# Minibinder design against Pmp20

The target was peroxisomal membrane associated protein 20 (Pmp20) from *Schizosaccharomyces pombe*.

Target sequence: MVAVGSTLPKVTLWENKPEEVVEFPSQGKFIIVGVPGAFTPPCSSQVPGYIANEKQFAAKGISGIYVVAVNDVFVTKAWKKSFDGGEQSGVHFVADWNGEFTKAFDAGFDASGLLGPLRSKRYAAVVENGKVVKVFIENEVTDVDISSADKVLSSL

Starting binder: MKIIIEVEIPDGFVYFFTVDSPERLEELLKMLMRYIKKLGVDKIEVRVRADDPEKARELAELIVRIFKELGFTNIRVEIRGNEIRVTAEL

This is the structural model for those sequences.
Amino acid sequence: MVAVGSTLPKVTLWENKPEEVVEFPSQGKFIIVGVPGAFTPPCSSQVPGYIANEKQFAAKGISGIYVVAVNDVFVTKAWKKSFDGGEQSGVHFVADWNGEFTKAFDAGFDASGLLGPLRSKRYAAVVENGKVVKVFIENEVTDVDISSADKVLSSL
Amino acid sequence: MKIIIEVEIPDGFVYFFTVDSPERLEELLKMLMRYIKKLGVDKIEVRVRADDPEKARELAELIVRIFKELGFTNIRVEIRGNEIRVTAEL
């Protein structure tokens, strides 16, 4: 289970292209949104709310939103582009291609029946000054409820 | 049925959950309390929203029973309509 009070794993993540590494802020507030897989219907239903609410999140002091999937960077880039306003969005679509961040963050589950051996559970985490301060965990990995943009925003 | 849960510990750290039954709530709380005890915190606040006031009273009784079973003390319960607030010490 993702641990409140913990620091983030020091594991390399990518976005946009294979040589581009993600750098999480060391200070301020940002959000990590863990999802089971790019292009899947529940994940694709969740993400538009984060894109549409970027200004509202910024008004609450959120400096960035990082959607993390156990997929390669070519998949996560294409997924971002598939959304209306995706290319223009400041939302980061982050590739955890080897699942090492997800495993170290204690957010993994075995999806061998459908998606692959390791995938991310559905969660949201608010990180403040390098420390996890709020965690939103779904009842089932296919549910989009407590980790939706509206629910996370209302908690801020 | 939908049960919305917030579990807050000292310094403002909060878990947010949704579960679909009292049995799932019990499993969640027992699992989470084992983790929280390892953190060494001495107090906890649980906030729950149920479907209606009758279910809220039932869930409040369940939460109190779980906390007593797990060794929490100074258990205080406030119920306002379909919302419950339980505070306890370890």

Every structure and binding effect described here was predicted by computation, not measured.

## The pairing strand and neighbouring helix

Round 1 made F13Y/F16W in the binder's second strand. F13 lay against target V4, G5, V132 and V133, while F16 touched target K134, F136, I146 and S155 and paired its backbone with V135 and I137. Computed binding fell sharply. No reliable bound arrangement emerged, so contacts could not identify the responsible change.

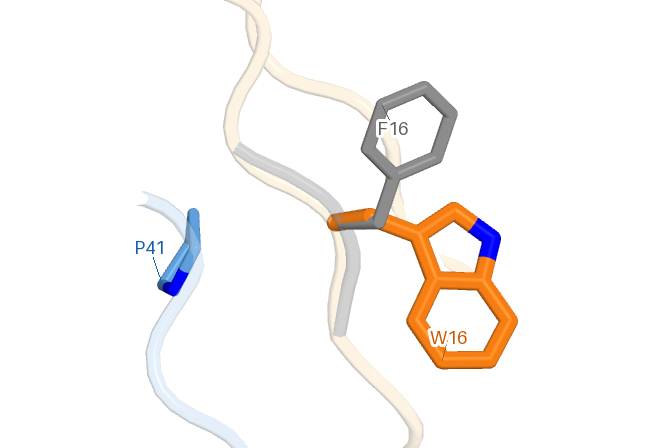
Binder F16W near target P41, with the old binder overlaid on the new pose, the old side chain gray, the new orange and the target residue blue. Throughout, dashed lines are the polar contacts of just the one model drawn; the discussion ignores those that don't recur across predictions.

Round 2 tried E6R/M31E/L39F on the starting sequence. Only M31, in the binder's first helix, had a steady partner, target M1. The set was predicted to be slightly deleterious and was dropped. E31 still touched M1, R6 and F39 found no lasting partners, and binder F16 lost target K134, a possible source of the cost.

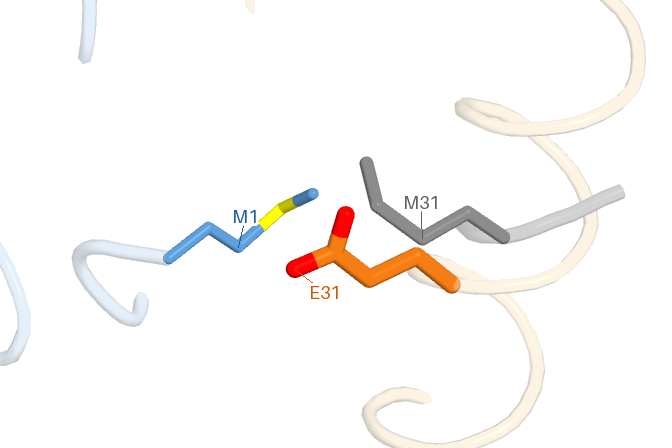
Binder M31E beside target M1.

Round 3 combined V14I/M31E. Binder V14 formed backbone hydrogen bonds with target V133 and V135, and M31 rested against target M1. The pair was predicted to strengthen binding and became the parent sequence. Both positions kept their contacts, leaving the gain unexplained.

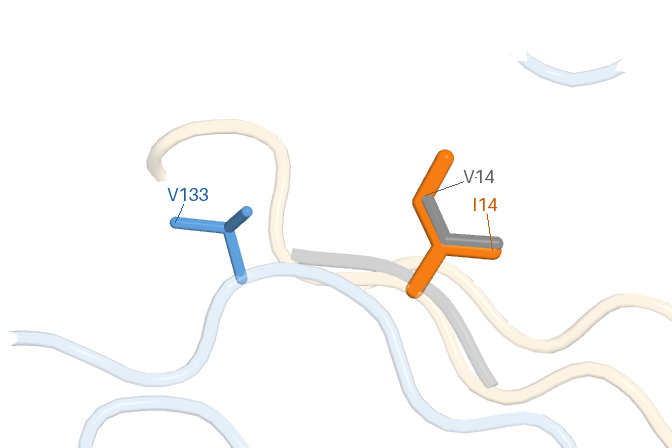
Binder V14I beside target V133.

Round 4 made L39R in the binder's first helix, where leucine had no consistent target contact. Computed binding rose slightly, and the change was kept. R39 hydrogen-bonded to the backbone of target V4, suggesting that its long, polar side chain supplied a bond that leucine could not.

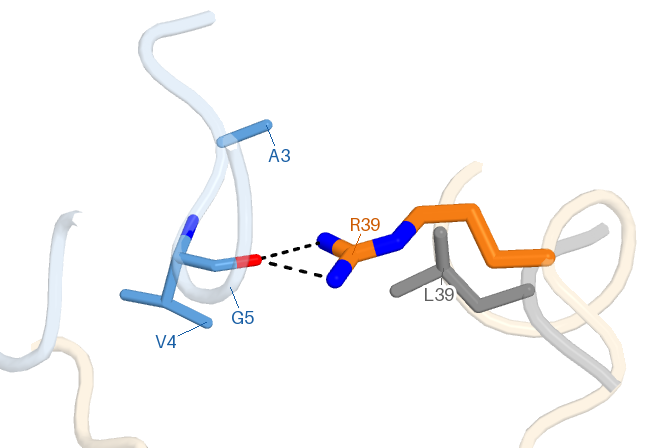
Binder L39R near target A3, V4 and G5.

Round 5 tried I14V/T18V/R39L. Binder I14 paired with the target strand, T18 touched target I146, and R39 bonded to target V4. The set was expected to hurt slightly and was discarded. Strand pairing and the I146 contact survived, but L39 only grazed V4, and binder R24 lost its hydrogen bond to target N139. Those missing bonds may have mattered.

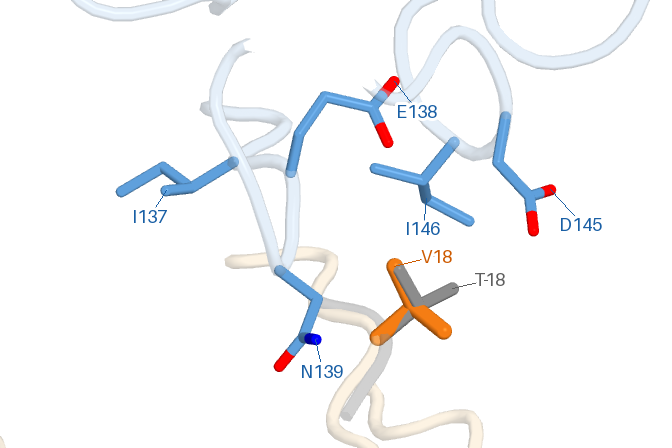
Binder T18V among target I137, E138, N139, D145 and I146.

Round 6 made I14V/R39W, again replacing the strand-paired isoleucine and the arginine bonded to target V4. It was predicted to be strongly deleterious, so the parent sequence stayed. V14 kept the pairing, while W39 settled against target A3 and V4, and binder Y35 lost A3. The bulky indole may have displaced Y35, although its effect was not isolated.

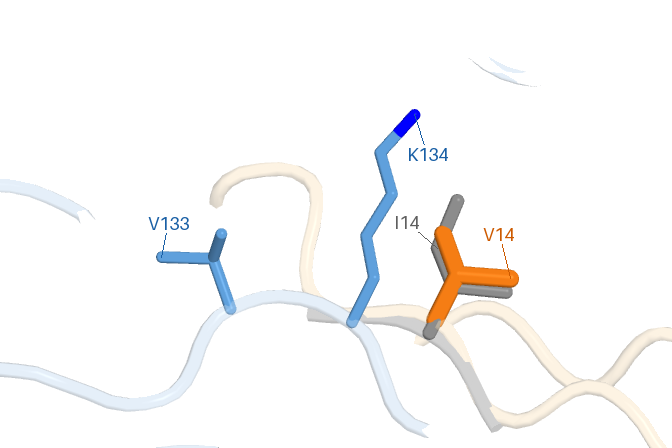
Binder I14V beside target V133 and K134.

Round 7 tested I4E/I14V/R39F. Binder I4, in the first strand, brushed target I146, I14 paired with the target strand, and R39 bonded to target V4. Computed binding went down, and the set was dropped. E4 formed a salt bridge with target K151 but approached the similarly charged D145. F39 had no steady partner, and binder R24 released target N139, so lost hydrogen bonds plausibly contributed.

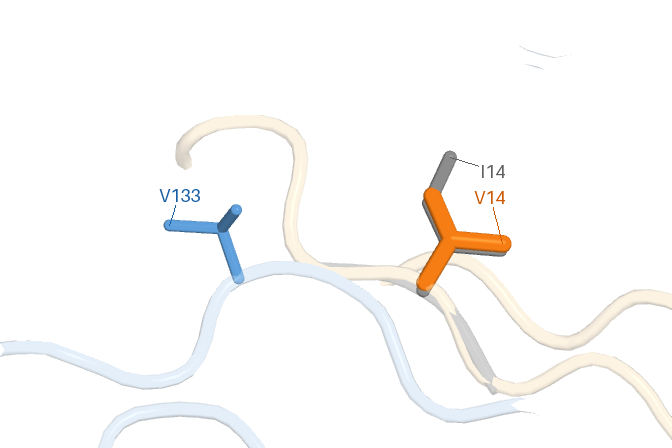
Binder I14V next to target V133.

## Around the target's N terminus and the D145 loop

Round 8 made F17L/R39L. In the binder's second strand, F17 touched target M1 and I137, while R39 bonded to target V4. The pair was predicted to be slightly beneficial and entered the parent sequence. L17 retained only I137, and L39 scarcely reached V4. However, binder L28 now met target M1 and Y35 bonded to the V4 backbone, perhaps offsetting losses that included binder R24's bonds to target N139.

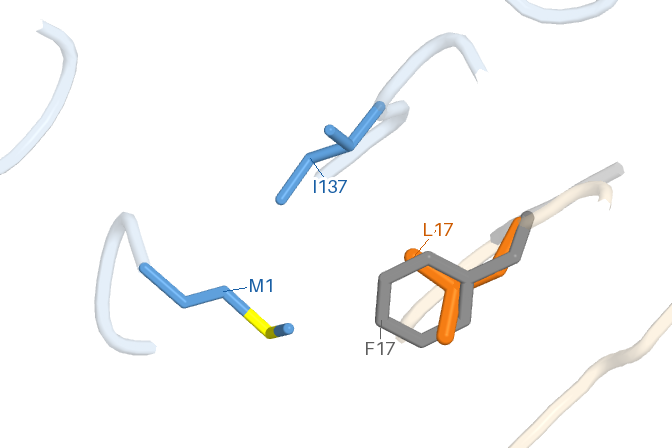
Binder F17L with target M1 and I137.

Round 9 tried K2N/L39Y. Binder K2, in a loop, formed a salt bridge with target D145, and L39 grazed target V4. The pair was predicted to weaken binding greatly and was rejected. N2 made a hydrogen bond to D145, Y39 found no stable partner, and binder F16 lost target I146 and S155. Both the missing charge pair and the looser packing could have contributed.

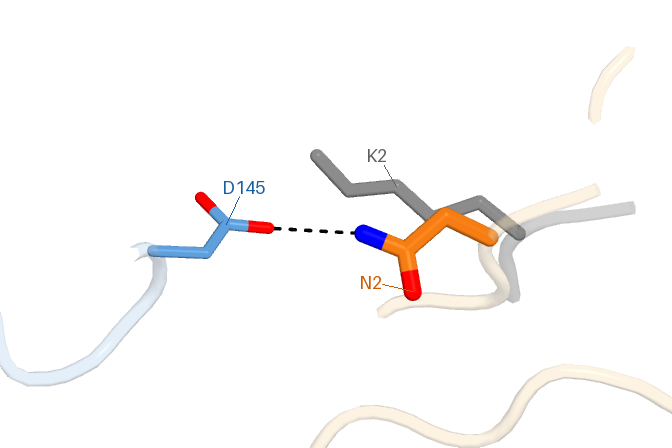
Binder K2N beside target D145.

Round 10 tested I4E alone, at a binder position then lacking steady target contact. It was predicted to be neutral and was not kept. E4 formed a salt bridge with target K151 while sitting near D145, so attraction and repulsion may have roughly cancelled.

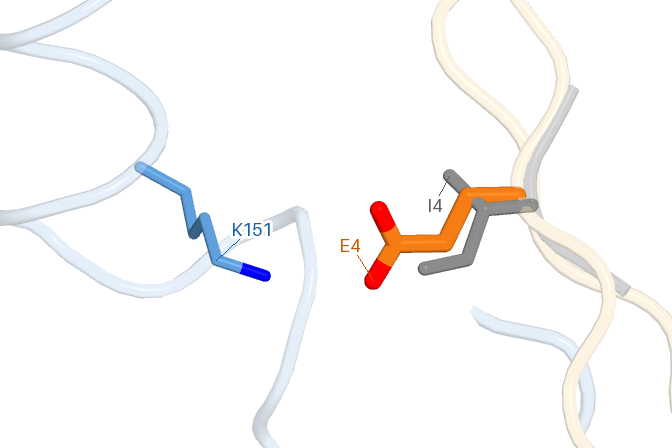
Binder I4E near target K151.

Round 11 made the reversions I14V/L17F. Binder I14 paired with target V133 and V135, and L17 touched target I137. Computed binding was essentially unchanged, and the parent sequence stood. The pairing persisted, and F17 regained target M1 as binder L28 lost it, suggesting that one contact replaced the other.

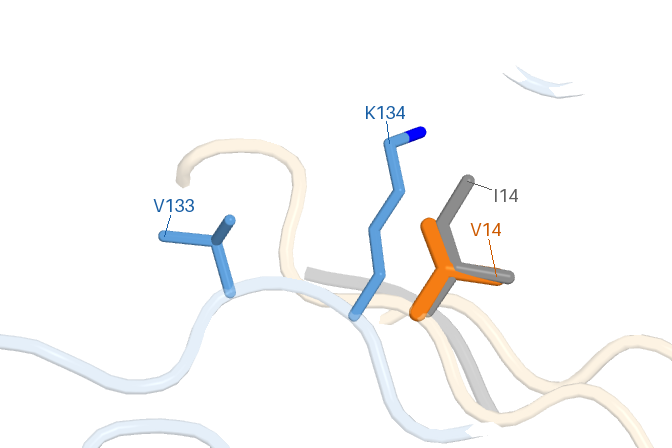
Binder I14V alongside target V133 and K134.

Round 12 combined I4Y/L28M. Binder I4 had no steady partner, and L28, in the first helix, touched target M1. The pair was expected to help slightly and was adopted. Y4 lay against target D145 and I146 and hydrogen-bonded to D145, while M28 barely reached M1 and binder F16 lost I146. A ring bearing a hydroxyl plausibly suited this partly greasy, partly acidic patch, though neither change was tested alone.

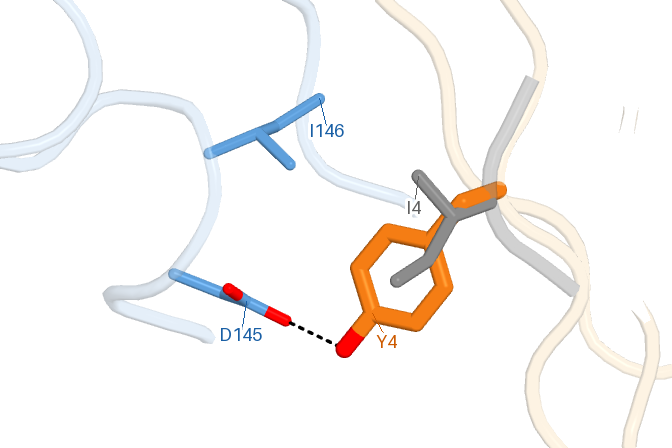
Binder I4Y with target D145 and I146.

Round 13 made Y4E/I14V/M28L. Binder Y4 engaged target D145 and I146, I14 paired with the target strand, and M28 skimmed target M1. The set was predicted to be neutral and was not retained. E4 lost tyrosine's contacts and sat near the negative D145, but L28 regained M1 and binder F16 regained I146, possibly in compensation.

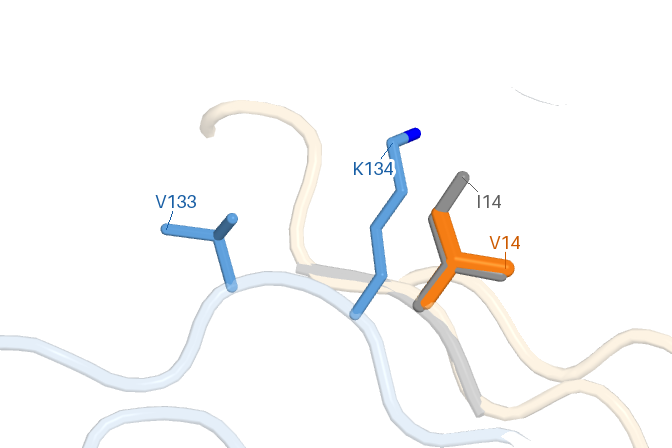
Binder I14V near target V133 and K134.

## Along the binder's strands to the N139 loop

Round 14 tried F13S/F16Y/T18D. Binder F13 covered target V4, G5, V132 and V133, and F16 touched target K134, F136 and S155. T18 touched target I146 and bonded to the N139 backbone. The set was predicted to weaken binding and was dropped. Y16 added a hydrogen bond to K134 and contact with I146, but S13 kept only V4 and V133. D18 held its backbone bond while approaching target E138 and D145. Reduced hydrophobic cover and charge repulsion were both plausible costs.

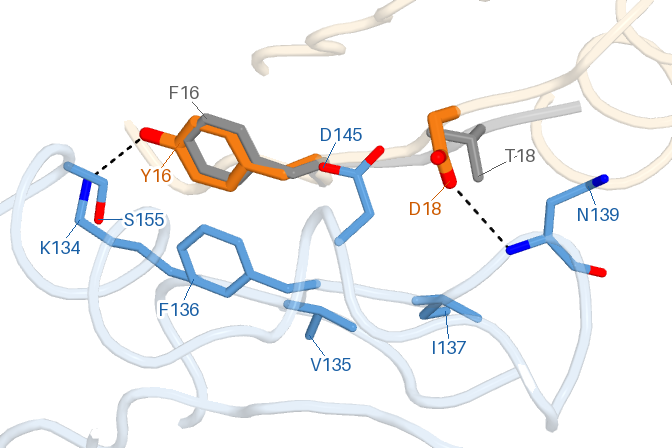
Binder F16Y/T18D among target K134, V135, F136, I137, N139, D145 and S155.

Round 15 made Y4I/L17F, where binder Y4 engaged target D145 and I146 and L17 touched target I137. Computed binding went down, leaving the parent sequence in place. I4 lost D145 and only brushed I146, while F17 added target M1. Since L17F had been part of a neutral pair in round 11, losing tyrosine seemed the likelier cause, though binder Y15 and T18 also lost bonds to the target backbone.

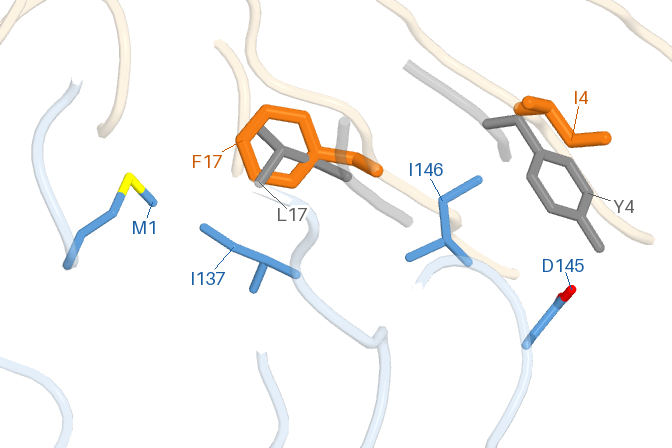
Binder Y4I/L17F with target M1, I137, D145 and I146.

Round 16 tested D20H in a binder loop. D20 touched and hydrogen-bonded to target N139, close to the similarly charged E140. The change was predicted to be neutral and was not kept. H20 preserved both N139 interactions, suggesting that the charge repulsion had mattered little.

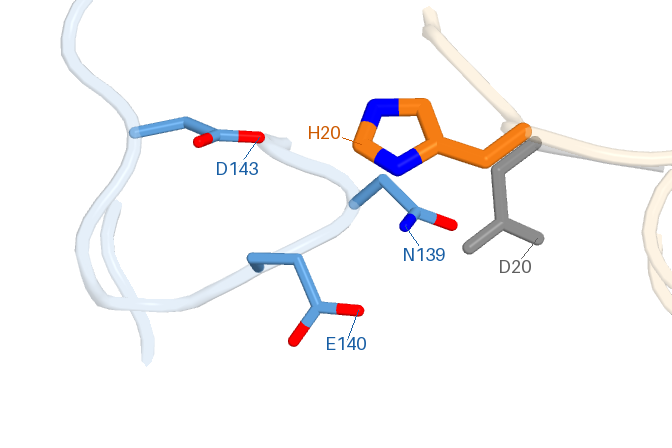
Binder D20H near target N139, E140 and D143.

## The whole interface

The best design came from round 12 and carried I4Y/V14I/F17L/L28M/M31E. Its predicted binding was far stronger than the starting binder's, with a confidently modelled interface.

Final binder: MKIYIEVEIPDGFIYFLTVDSPERLEEMLKELMRYIKKLGVDKIEVRVRADDPEKARELAELIVRIFKELGFTNIRVEIRGNEIRVTAEL

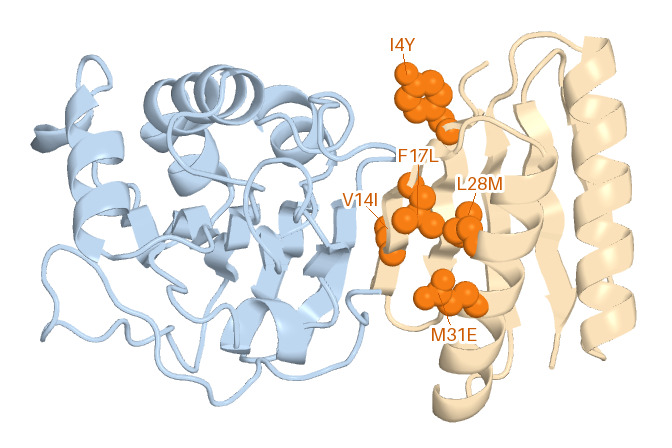
The final complex, with the target pale blue, the binder pale orange and the side chains that differ from the start as orange spheres.

The predictions favored a binder strand that paired, through positions 14 and 16, with the backbone of target V133, V135 and I137. Binder F13, Y15 and F16 supplied aromatic packing, with a branched hydrophobic residue at 14 and leucine at 17, although phenylalanine there was sometimes tolerated. Binder Y15 and Y35 hydrogen-bonded to the target's N-terminal backbone. Near target D145 and I146, the favored binder offered a positive charge at 2, tyrosine at 4 and threonine at 18, while position 20 accepted aspartate or histidine.

The predictions argued against aromatic residues at binder position 39, losing the charge of K2, and the combinations F13Y/F16W and F13S/F16Y/T18D. All of these cautions came from rounds with several changes, so individual contributions remained uncertain.